# Designing a minibinder against a histidine triad protein

The target was a histidine triad (HIT) protein, with this sequence: MMSAGSRAPYKGPAVRRQSRPGVSPGRPLRIMVPLDDRLAADSHWVVDWPLCQVRLMDDARFFWLVLVPDRAGAVEPFDLAPEDQAILWQEALAAAAALKAATRAAKINVGLLGNIVSQLHVHVVARRGEDVAWPGPVWGAGVPERLDPAALRRRLAEARAFLALTSRPEMPR

The starting design was a minibinder of 66 residues: DDEKEEIKKEMEEIKKKIEKSDDPDELFELFKAFYKLFKKVDEDDNDELFDMFEEFFEIYLEKRNR

Folding the sequences together gives this model.
């Protein structure tokens, strides 16, 4: 059904659950903000949340998530509508808590940078006292070590599971 | 061993239930039950289990997005 990869700017309303041409009845066409090429090259899709696409950074040194709001043109968090700013923070905290529980990390670092990739994305990184950058930040630290295919598969499954259990379907009352 | 084979069989039964369900509450509980079993199995069997997990995850997401 899905016309994957259509990346429209926010010149009109984004329709997450509605669709039009080439779509079978009953399912909306998802419109996704284009992902910066560097984010796409350096990370892997984990799951789509209500506001953010959640991705896993390809770096064996750290269990490192990035949340990319599905909002065209967003560079700074204050570019988002106020309600989306709140949702972004809620999703970042939910991802951080789930990551900490799943990895038993000593800390979670949460950060917004964007000096290289300006598309708005929030880093959520599990930290351990023995990790190679401790106690410094991971950004700019050393050289990324790509995950081998088996390790990547395991980490993606873990991330998908703990994030799916965090973002339950909305339940009627 | 025999316990792990029983767990894998139970995971297959849960996958079949998710195929038949359209109830969001049931789908969530089935996924939670599946993941709980997934975590119990020895890492030496992980490739086969990761294939099963990925298939289940795709079914779950497809059903959830309806």
């Amino acid at each position: 059904m899905m016309s994957a990869g259509s990346r429209a700017p926010y010149k009109g309303p984004a329709v997450r659950r509605q669709s039009r041409p080439g779509v079978s009845p009953g399912r909306p066409l998802r419109i996704m903000v284009p992902l910066d090429d560097r984010l796409a090259a350096d990370s892997h899709w984990v799951v789509d949340w209500p506001l953010c696409q959640v991705r896993l950074m390809d770096d064996a040194r750290f269990f490192w998530l990035v949340l990319v709001p599905d909002r065209a043109g967003a560079v700074e968090p204050f570019d988002l509508a106020p309600e989306d700013q709140a949702i972004l923070w809620q999703e970042a905290l939910a991802a951080a808590a789930a990551l900490k529980a799943a990895t038993r990390a000593a800390k979670i670092n949460v950060g917004l940078l964007g000096n290289i990739v300006s598309q708005l994305h929030v880093h959520v990184v599990a930290r351990r006292g023995e990790d190679v950058a401790w106690p410094g930040p991971v950004w700019g630290a050393g050289v990324p070590e790509r995950l081998d295919p088996a390790a990547l598969r395991r980490r993606l499954a873990e991330a998908r599971a703990f994030l799916a259990l965090t973002s339950r379907p909305e339940m009627p009352r | 061993d025999d316990e792990k084979e029983e767990i894998k069989k139970e995971m297959e039964e849960i996958k079949k239930k998710i195929e038949k369900s359209d109830d969001p509450d049931e789908l969530f509980e089935l996924f939670k039950a599946f993941y709980k079993l997934f975590k119990k199995v020895d890492e030496d069997d992980n490739d086969e289990l990761f294939d099963m997990f990925e298939e289940f995850f795709e079914i779950y997401l497809e059903k959830r997005n309806r």

The site centred on a target helix with two kinds of surface. Arg153, Arg154 and Arg160 supplied positive charge, while Ala157, Ala161, Ala164 and Leu165 formed a nonpolar patch. Alanine protrudes very little, so such a patch leaves room for large side chains from a partner. Nearby, a target strand presented Trp45 and Val47.

The binder covered the nonpolar patch with Phe28, Phe31, Lys32 and Tyr35 from helix 2, and Phe50 and Phe53 from helix 3. Its Asp51 and Glu54 formed salt bridges with target Arg153, and its Phe57 reached the strand.

All structures and outcomes described here came from computer prediction, not from measurement. Each trial mutated the running best, the leading design at that point, and was compared with it.

## The arginines of the target helix

Trial 1 put aspartate in place of Glu54, in helix 3, and gave a predicted gain. The glutamate had formed a salt bridge with target Arg153 alone, whereas the aspartate paired with both Arg153 and Arg160. Aspartate carries the same charge on a side chain one carbon shorter, which probably placed it better between the two arginines. The gain came even though binder Phe57 lost its contact with target Trp45 and binder Arg64 lost a hydrogen bond to the backbone of target Ser167. Asp54 was carried forward.

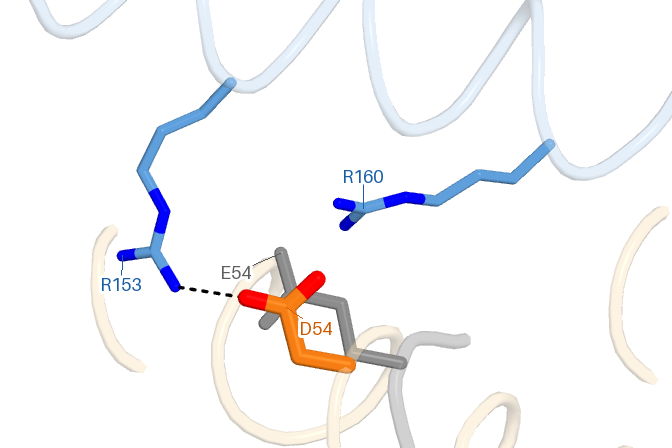
Aspartate (orange) in place of binder Glu54 (gray), with target Arg153 and Arg160 (blue). These views use one predicted model apiece and draw its polar contacts as dashes; a bond that most other predictions lack is treated as absent in the text.

## The alanine-rich face

Trial 2 combined methionine in place of Phe31, tryptophan in place of Phe50 and proline in place of Asn65. It came out far behind in the prediction and was discarded. Phe31 had rested on target Ala161, Ala164 and Leu165, and Phe50 on target Arg153, Arg154 and Ala157, while Asn65 had no consistent partner. The variant could not be placed reliably on the target, so its contacts were unknown. Losing one ring, enlarging another or putting proline in a helix could each have contributed.

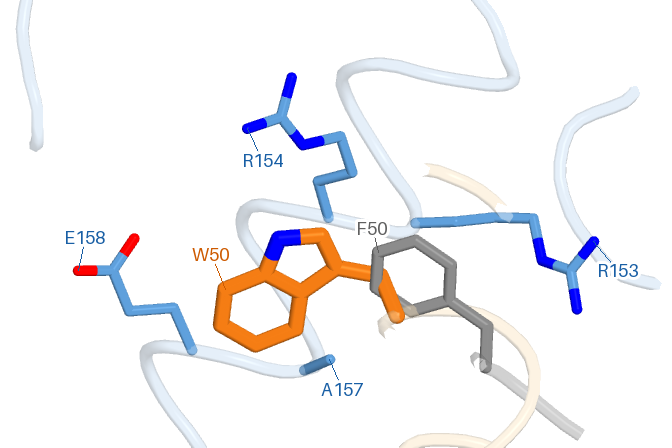
Tryptophan in place of binder Phe50, with target Arg153, Arg154, Ala157 and Glu158.

In trial 3, tryptophan in place of Phe31 was the only mutation, and the result was a large predicted loss. Where phenylalanine had covered target Ala161, Ala164 and Leu165, tryptophan left the binder without a dependable binding position. Both residues are aromatic and hydrophobic, so those properties alone were not enough. The likely inference was that this spot selected for shape, and the double ring fitted poorly. Phe31 stayed.

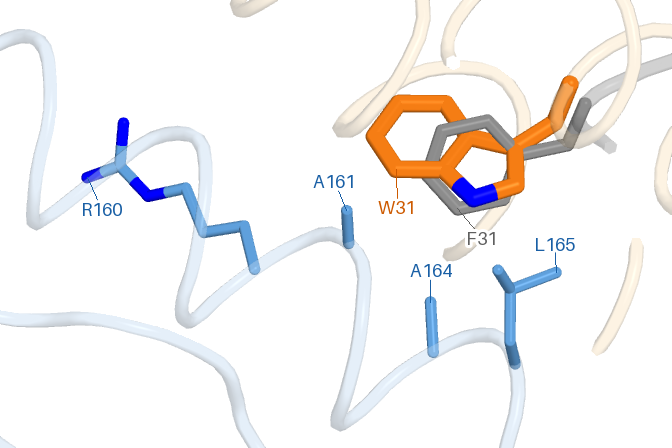
Tryptophan in place of binder Phe31, laid onto the earlier design's pose, with target Arg160, Ala161, Ala164 and Leu165.

Trial 4 introduced serine in place of Phe31, alanine in place of Phe50 and lysine in place of Glu58, a set predicted to be severely damaging. Two rings that had lain on the target helix gave way to small side chains, and the charge was reversed at a position that had only grazed target Arg20 and Pro21. No convincing complex emerged. Lost nonpolar packing was a plausible cause, though the three effects could not be separated, and none of the mutations was kept.

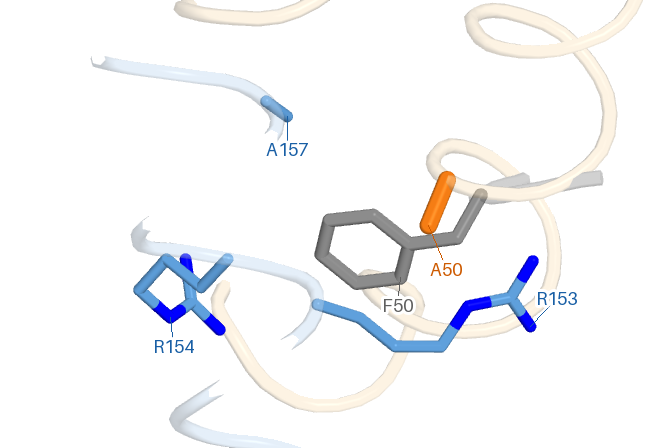
Alanine in place of binder Phe50, laid onto the earlier design's pose, with target Arg153, Arg154 and Ala157.

Phenylalanine in place of Tyr60, in trial 5, was predicted to be tolerated. This helix 3 tyrosine had only brushed target Ala164, and without its hydroxyl group the ring settled against that alanine. The closer contact brought no clear advantage, so the running best retained Tyr60.

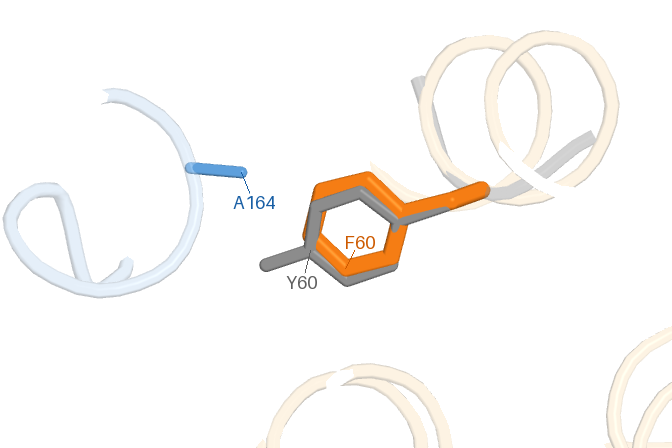
Phenylalanine in place of binder Tyr60, with target Ala164 and the old binder laid onto the new pose.

## The binder's loops

Trial 6 placed glycine in place of Asp45, in the loop before helix 3, and came out ahead in the prediction. Both residues made only glancing contact with target Ala150, so local contacts did not explain the result. The binder did shift on the target, however. Glycine permits backbone angles that other residues resist, and it may have let the helices seat differently. Gly45 joined the running best.

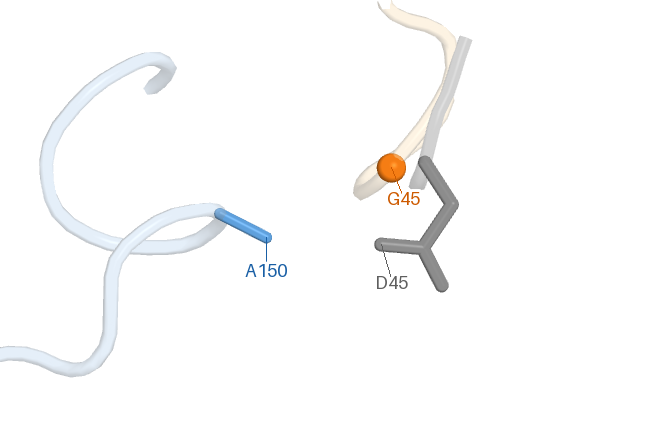
Glycine in place of binder Asp45, with target Ala150 and the old binder laid onto the new pose.

With glutamate in place of Asp22, trial 7 left the prediction essentially level. The mutation lengthened a loop side chain while preserving its charge, and neither version held a lasting contact with the target. The binder shifted again, this time without benefit, and Asp22 was retained.

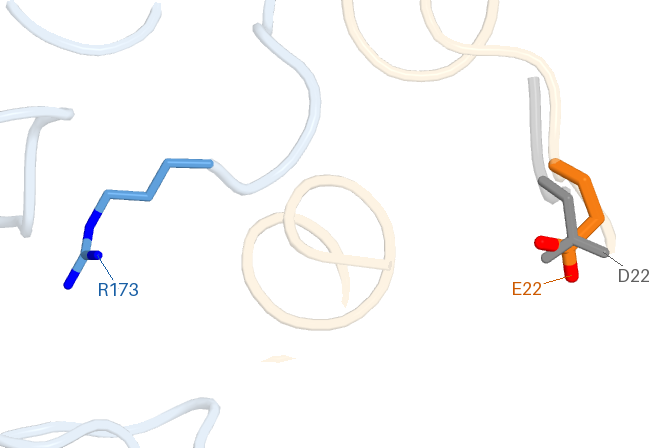
Glutamate in place of binder Asp22, with target Arg173.

## Helix 3 and the target strand

Trial 8 tested serine in place of Phe53, glutamine in place of Glu58 and methionine in place of Arg64, all in helix 3. A large predicted loss followed. Phe53 had covered target Ala157 and Ala161, Glu58 had leaned on target Gly26, and Arg64 had just reached target Arg168. The variant's placement was too uncertain to assign new contacts. Exchanging a central ring for a small polar group was the most plausible cause, but the trial did not isolate it. The running best was unchanged.

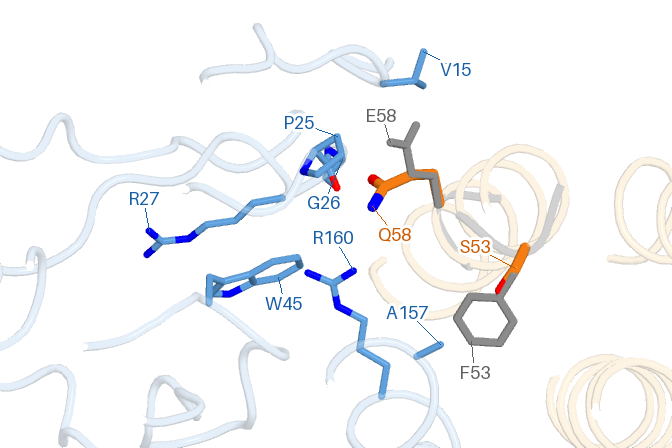
Glutamine in place of binder Glu58 and serine in place of Phe53, laid onto the earlier design's pose, with target residues including Gly26, Trp45, Ala157 and Arg160.

Trial 9 tested alanine in place of Asp42, leucine in place of Glu58 and threonine in place of Leu61. Together they were predicted to be advantageous, and all three were carried forward. In the loop, Ala42 gave up the aspartate's salt bridge with target Arg154. In helix 3, position 58 moved from target Gly26 to target Trp45, while Thr61 only skimmed target Val47 and Asp48, where leucine had pressed against Val47.

Leucine suits the broad nonpolar face of a tryptophan, so that new contact may have outweighed the two that were lost or weakened. The whole binder also shifted, and no single mutation could be credited.

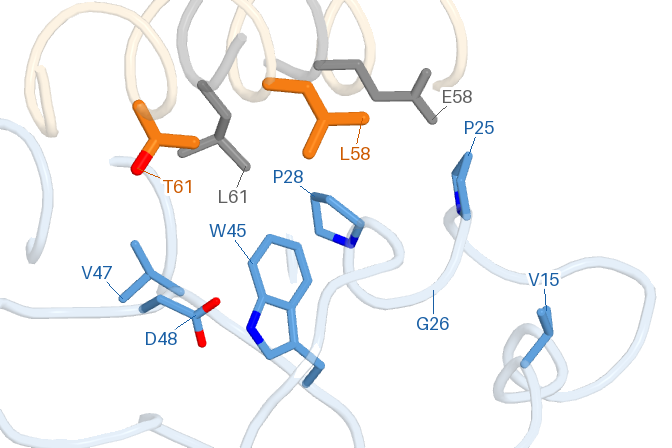
Leucine in place of binder Glu58 and threonine in place of Leu61, with target residues including Gly26, Trp45, Val47 and Asp48.

## Along the target helix and its flanks

Trial 10 brought together glutamate in place of Lys32, aspartate in place of Glu55 and phenylalanine in place of Tyr60, with no appreciable predicted change. Position 32 lay against target Leu165 with either charge, and position 60 stayed on target Ala164. Asp55 lightly touched target Ser19, where glutamate had lacked a regular partner, and binder Arg64 gained contact with target Arg168. The existing packing was largely reproduced, and the set was not adopted.

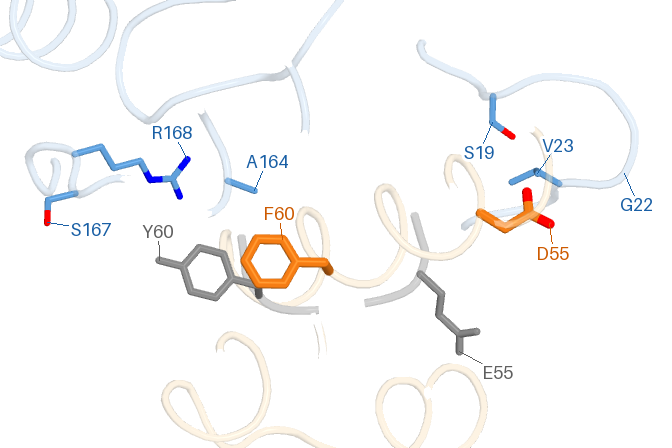
Phenylalanine in place of binder Tyr60 and aspartate in place of Glu55, with target residues including Ser19, Ala164 and Arg168.

Trial 11 examined aspartate in place of Glu55 alone, and it too was predicted to be tolerated. This time the previously unengaged position lay against target Arg17 and formed a salt bridge with it. Since Asp55 had found a different partner in trial 10, the pairing may have been too loose to add much. The running best kept Glu55.

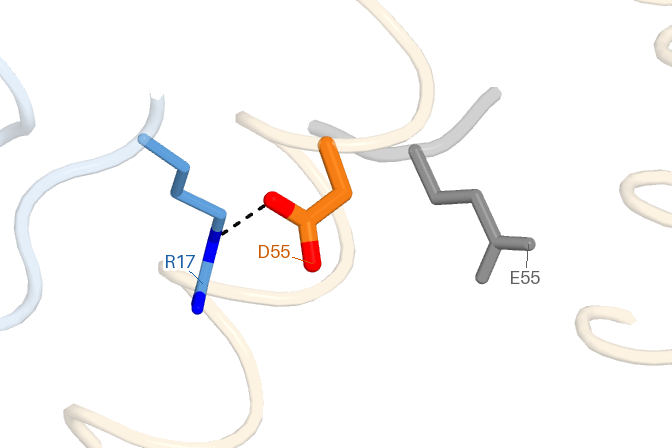
Aspartate in place of binder Glu55, with target Arg17.

In trial 12, the binder received isoleucine in place of Asp44, methionine in place of Asp47 and tyrosine in place of Phe53. It fell far behind in the prediction and was set aside. Asp44, in the loop, had touched target Ala150 and paired with target Arg154, and isoleucine did neither. Asp47, in helix 3, had formed a salt bridge with target Arg153, but methionine only grazed that residue and target Gly22. Tyr53 stayed on target Ala157 and added a hydrogen bond to its backbone, but lost the contact with target Arg160.

Elsewhere, binder Phe50 and Tyr60 lost their packing on target Ala157 and Ala164, respectively. New contacts, from binder Ala42 to target Arg154 and a backbone hydrogen bond from Phe50 to target Arg153, did not compensate. The two missing salt bridges and the disturbed rings could both have contributed.

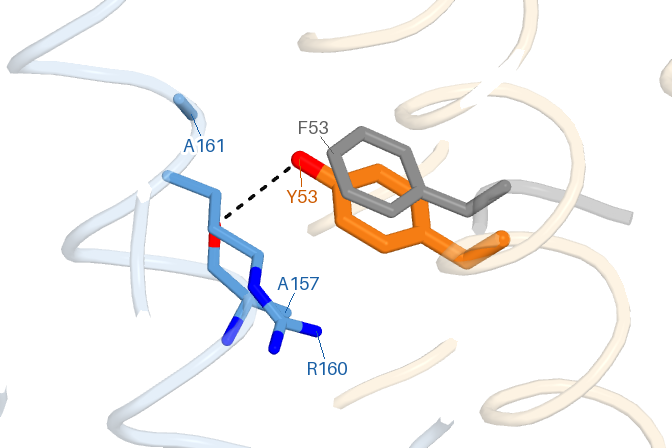
Tyrosine in place of binder Phe53, with target Ala157, Arg160 and Ala161.

## The margins of the interface

Leucine in place of Ile59 made no real difference to the prediction in trial 13. Neither isomer engaged the target steadily from this helix 3 position, so the change in branching probably had little to act on. Ile59 remained.

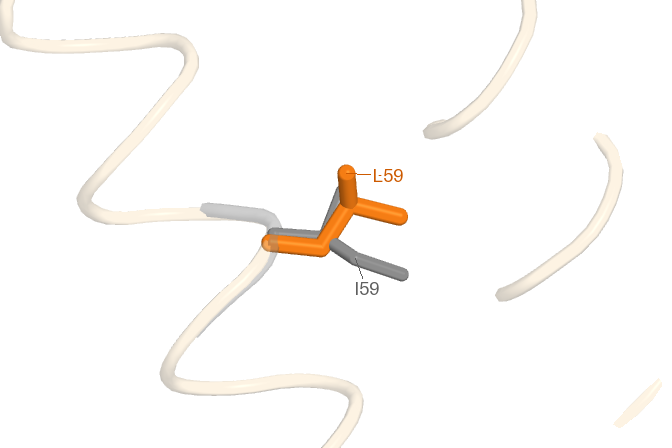
Leucine in place of binder Ile59, with the old binder laid onto the new pose and no target residue near enough to draw.

Trial 14 isolated glutamate in place of Lys32, which was predicted to be tolerated but was not kept. Both side chains rested on target Leu165, and binder Phe28 gained a contact with target Pro169. The indifference to charge reversal suggested that position 32 met the leucine through the hydrocarbon stem that lysine and glutamate share.

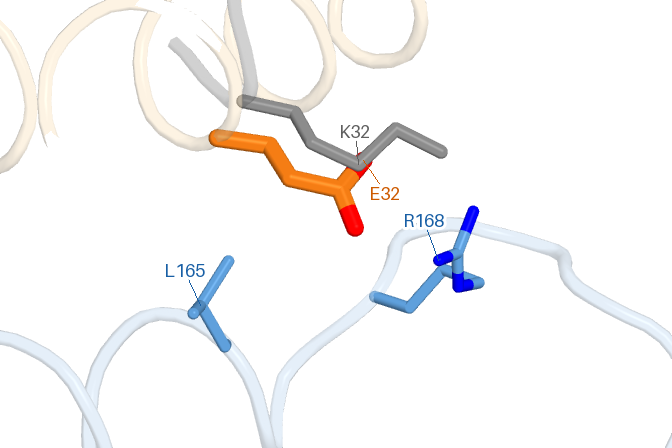
Glutamate in place of binder Lys32, with target Leu165 and Arg168.

Trial 15 put threonine in place of Asn65, near the end of helix 3, and came out about even in the prediction. A faint contact with target Asp48 disappeared and the binder shifted. Binder Asp47 now touched target Gly22, binder Asp51 hydrogen bonded to that glycine's backbone, and binder Leu58 reached target Pro25. These extra contacts did not amount to an advantage, and Asn65 stayed.

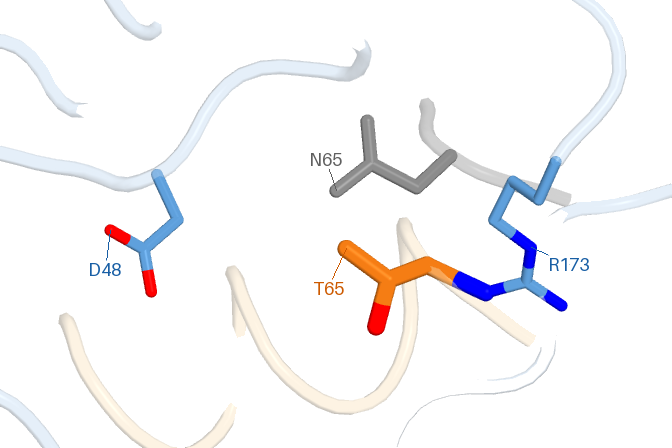
Threonine in place of binder Asn65, with target Asp48 and Arg173.

For serine in place of Lys36, in trial 16, the predicted effect was neutral. This helix 2 position had no persistent target contact before or after, which probably explained why its length and charge were dispensable. The mutation was not carried forward.

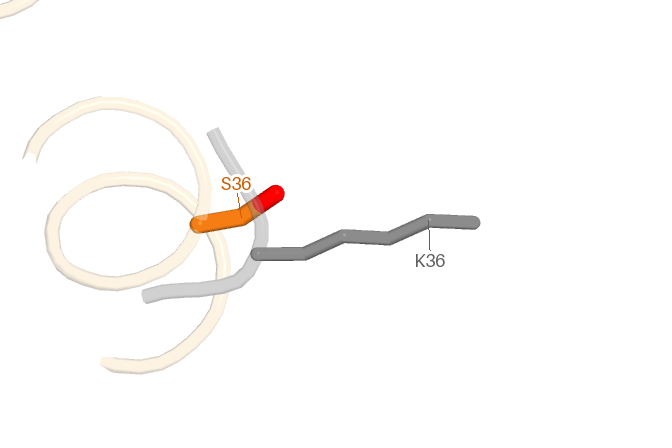
Serine in place of binder Lys36, with no target residue near enough to draw.

## Helix 2 and the nonpolar patch

Trial 17 combined isoleucine in place of Phe31, isoleucine in place of Tyr35 and arginine in place of Asn65. The outcome was a predicted loss, and the running best stood. Ile31 merely brushed target Ala164 and Leu165, whereas phenylalanine had covered both of them and Ala161. Ile35 kept the tyrosine's contact with target Ala161 and added Leu165, and binder Phe53 also reached Ala161 as the complex shifted. Arg65 exchanged a light touch on target Asp48 for a position against target Arg30, bringing two positive charges together. Poorer packing at position 31 and charge repulsion were both reasonable explanations.

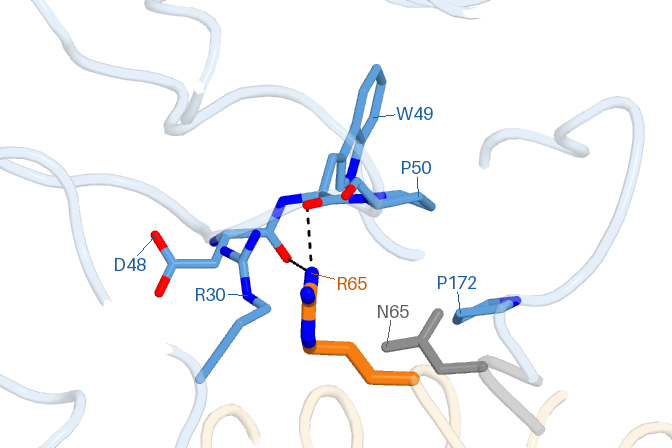
Arginine in place of binder Asn65, with target Arg30, Asp48, Trp49, Pro50 and Pro172.

Trial 18 introduced serine in place of Pro24, glutamate in place of Phe31 and glutamate in place of Asp44. The combination was predicted to be severely damaging and was rejected. Pro24, in helix 2, had made no regular target contact, but Phe31 had covered the nonpolar patch and Asp44 had paired with target Arg154. No reliable arrangement was found for the variant. Burying a charge against alanine and leucine is costly, which made Glu31 the leading suspect, although the other mutations may have contributed.

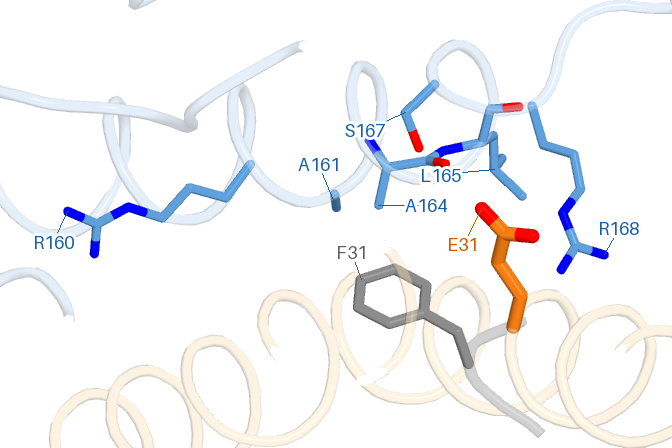
Glutamate in place of binder Phe31, with target residues including Ala161, Ala164 and Leu165.

## The interface as a whole

The best design overall was the one from trial 9, which came out far ahead of the start in the prediction. It carried aspartate in place of Glu54, glycine in place of Asp45, alanine in place of Asp42, leucine in place of Glu58 and threonine in place of Leu61.

Its sequence was: DDEKEEIKKEMEEIKKKIEKSDDPDELFELFKAFYKLFKKVAEDGNDELFDMFDEFFLIYTEKRNR

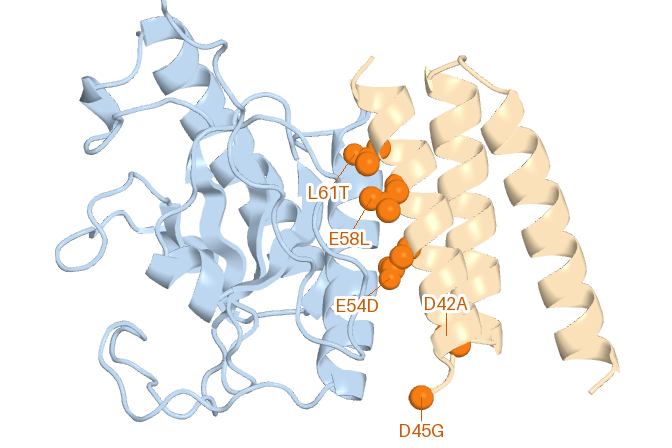
The final complex, with the target in pale blue, the binder in pale orange and the side chains that differ from the start as orange spheres.

The predictions favored a binder that laid aromatic rings across the target's alanine-rich helix. The clearest case was binder Phe31, on target Ala161, Ala164 and Leu165: every variant that replaced it fell behind, including the one with tryptophan alone. Binder Phe50 and Phe53, around target Ala157, also appeared important, though they were changed only in combinations. Binder Phe28, Tyr35, Phe38 and Tyr60 completed the aromatic layer, with phenylalanine serving about as well at position 60. Beside it, position 32 accepted either lysine or glutamate.

Around this layer, the favored design met the target's arginines with acids. Binder Asp44 paired with target Arg154, binder Asp47 and Asp51 with target Arg153, and binder Asp54, preferred over glutamate, with both Arg153 and Arg160. The target strand received nonpolar side chains, binder Phe57 on Trp45 and Val47 and binder Leu58 on Trp45, while glycine was preferred to aspartate at binder loop position 45.

The changes to avoid, as far as the predictions could separate them, were resizing the central phenylalanines or making them polar, stripping the acids from binder positions 44 and 47, and possibly placing a positive charge beside target Arg30.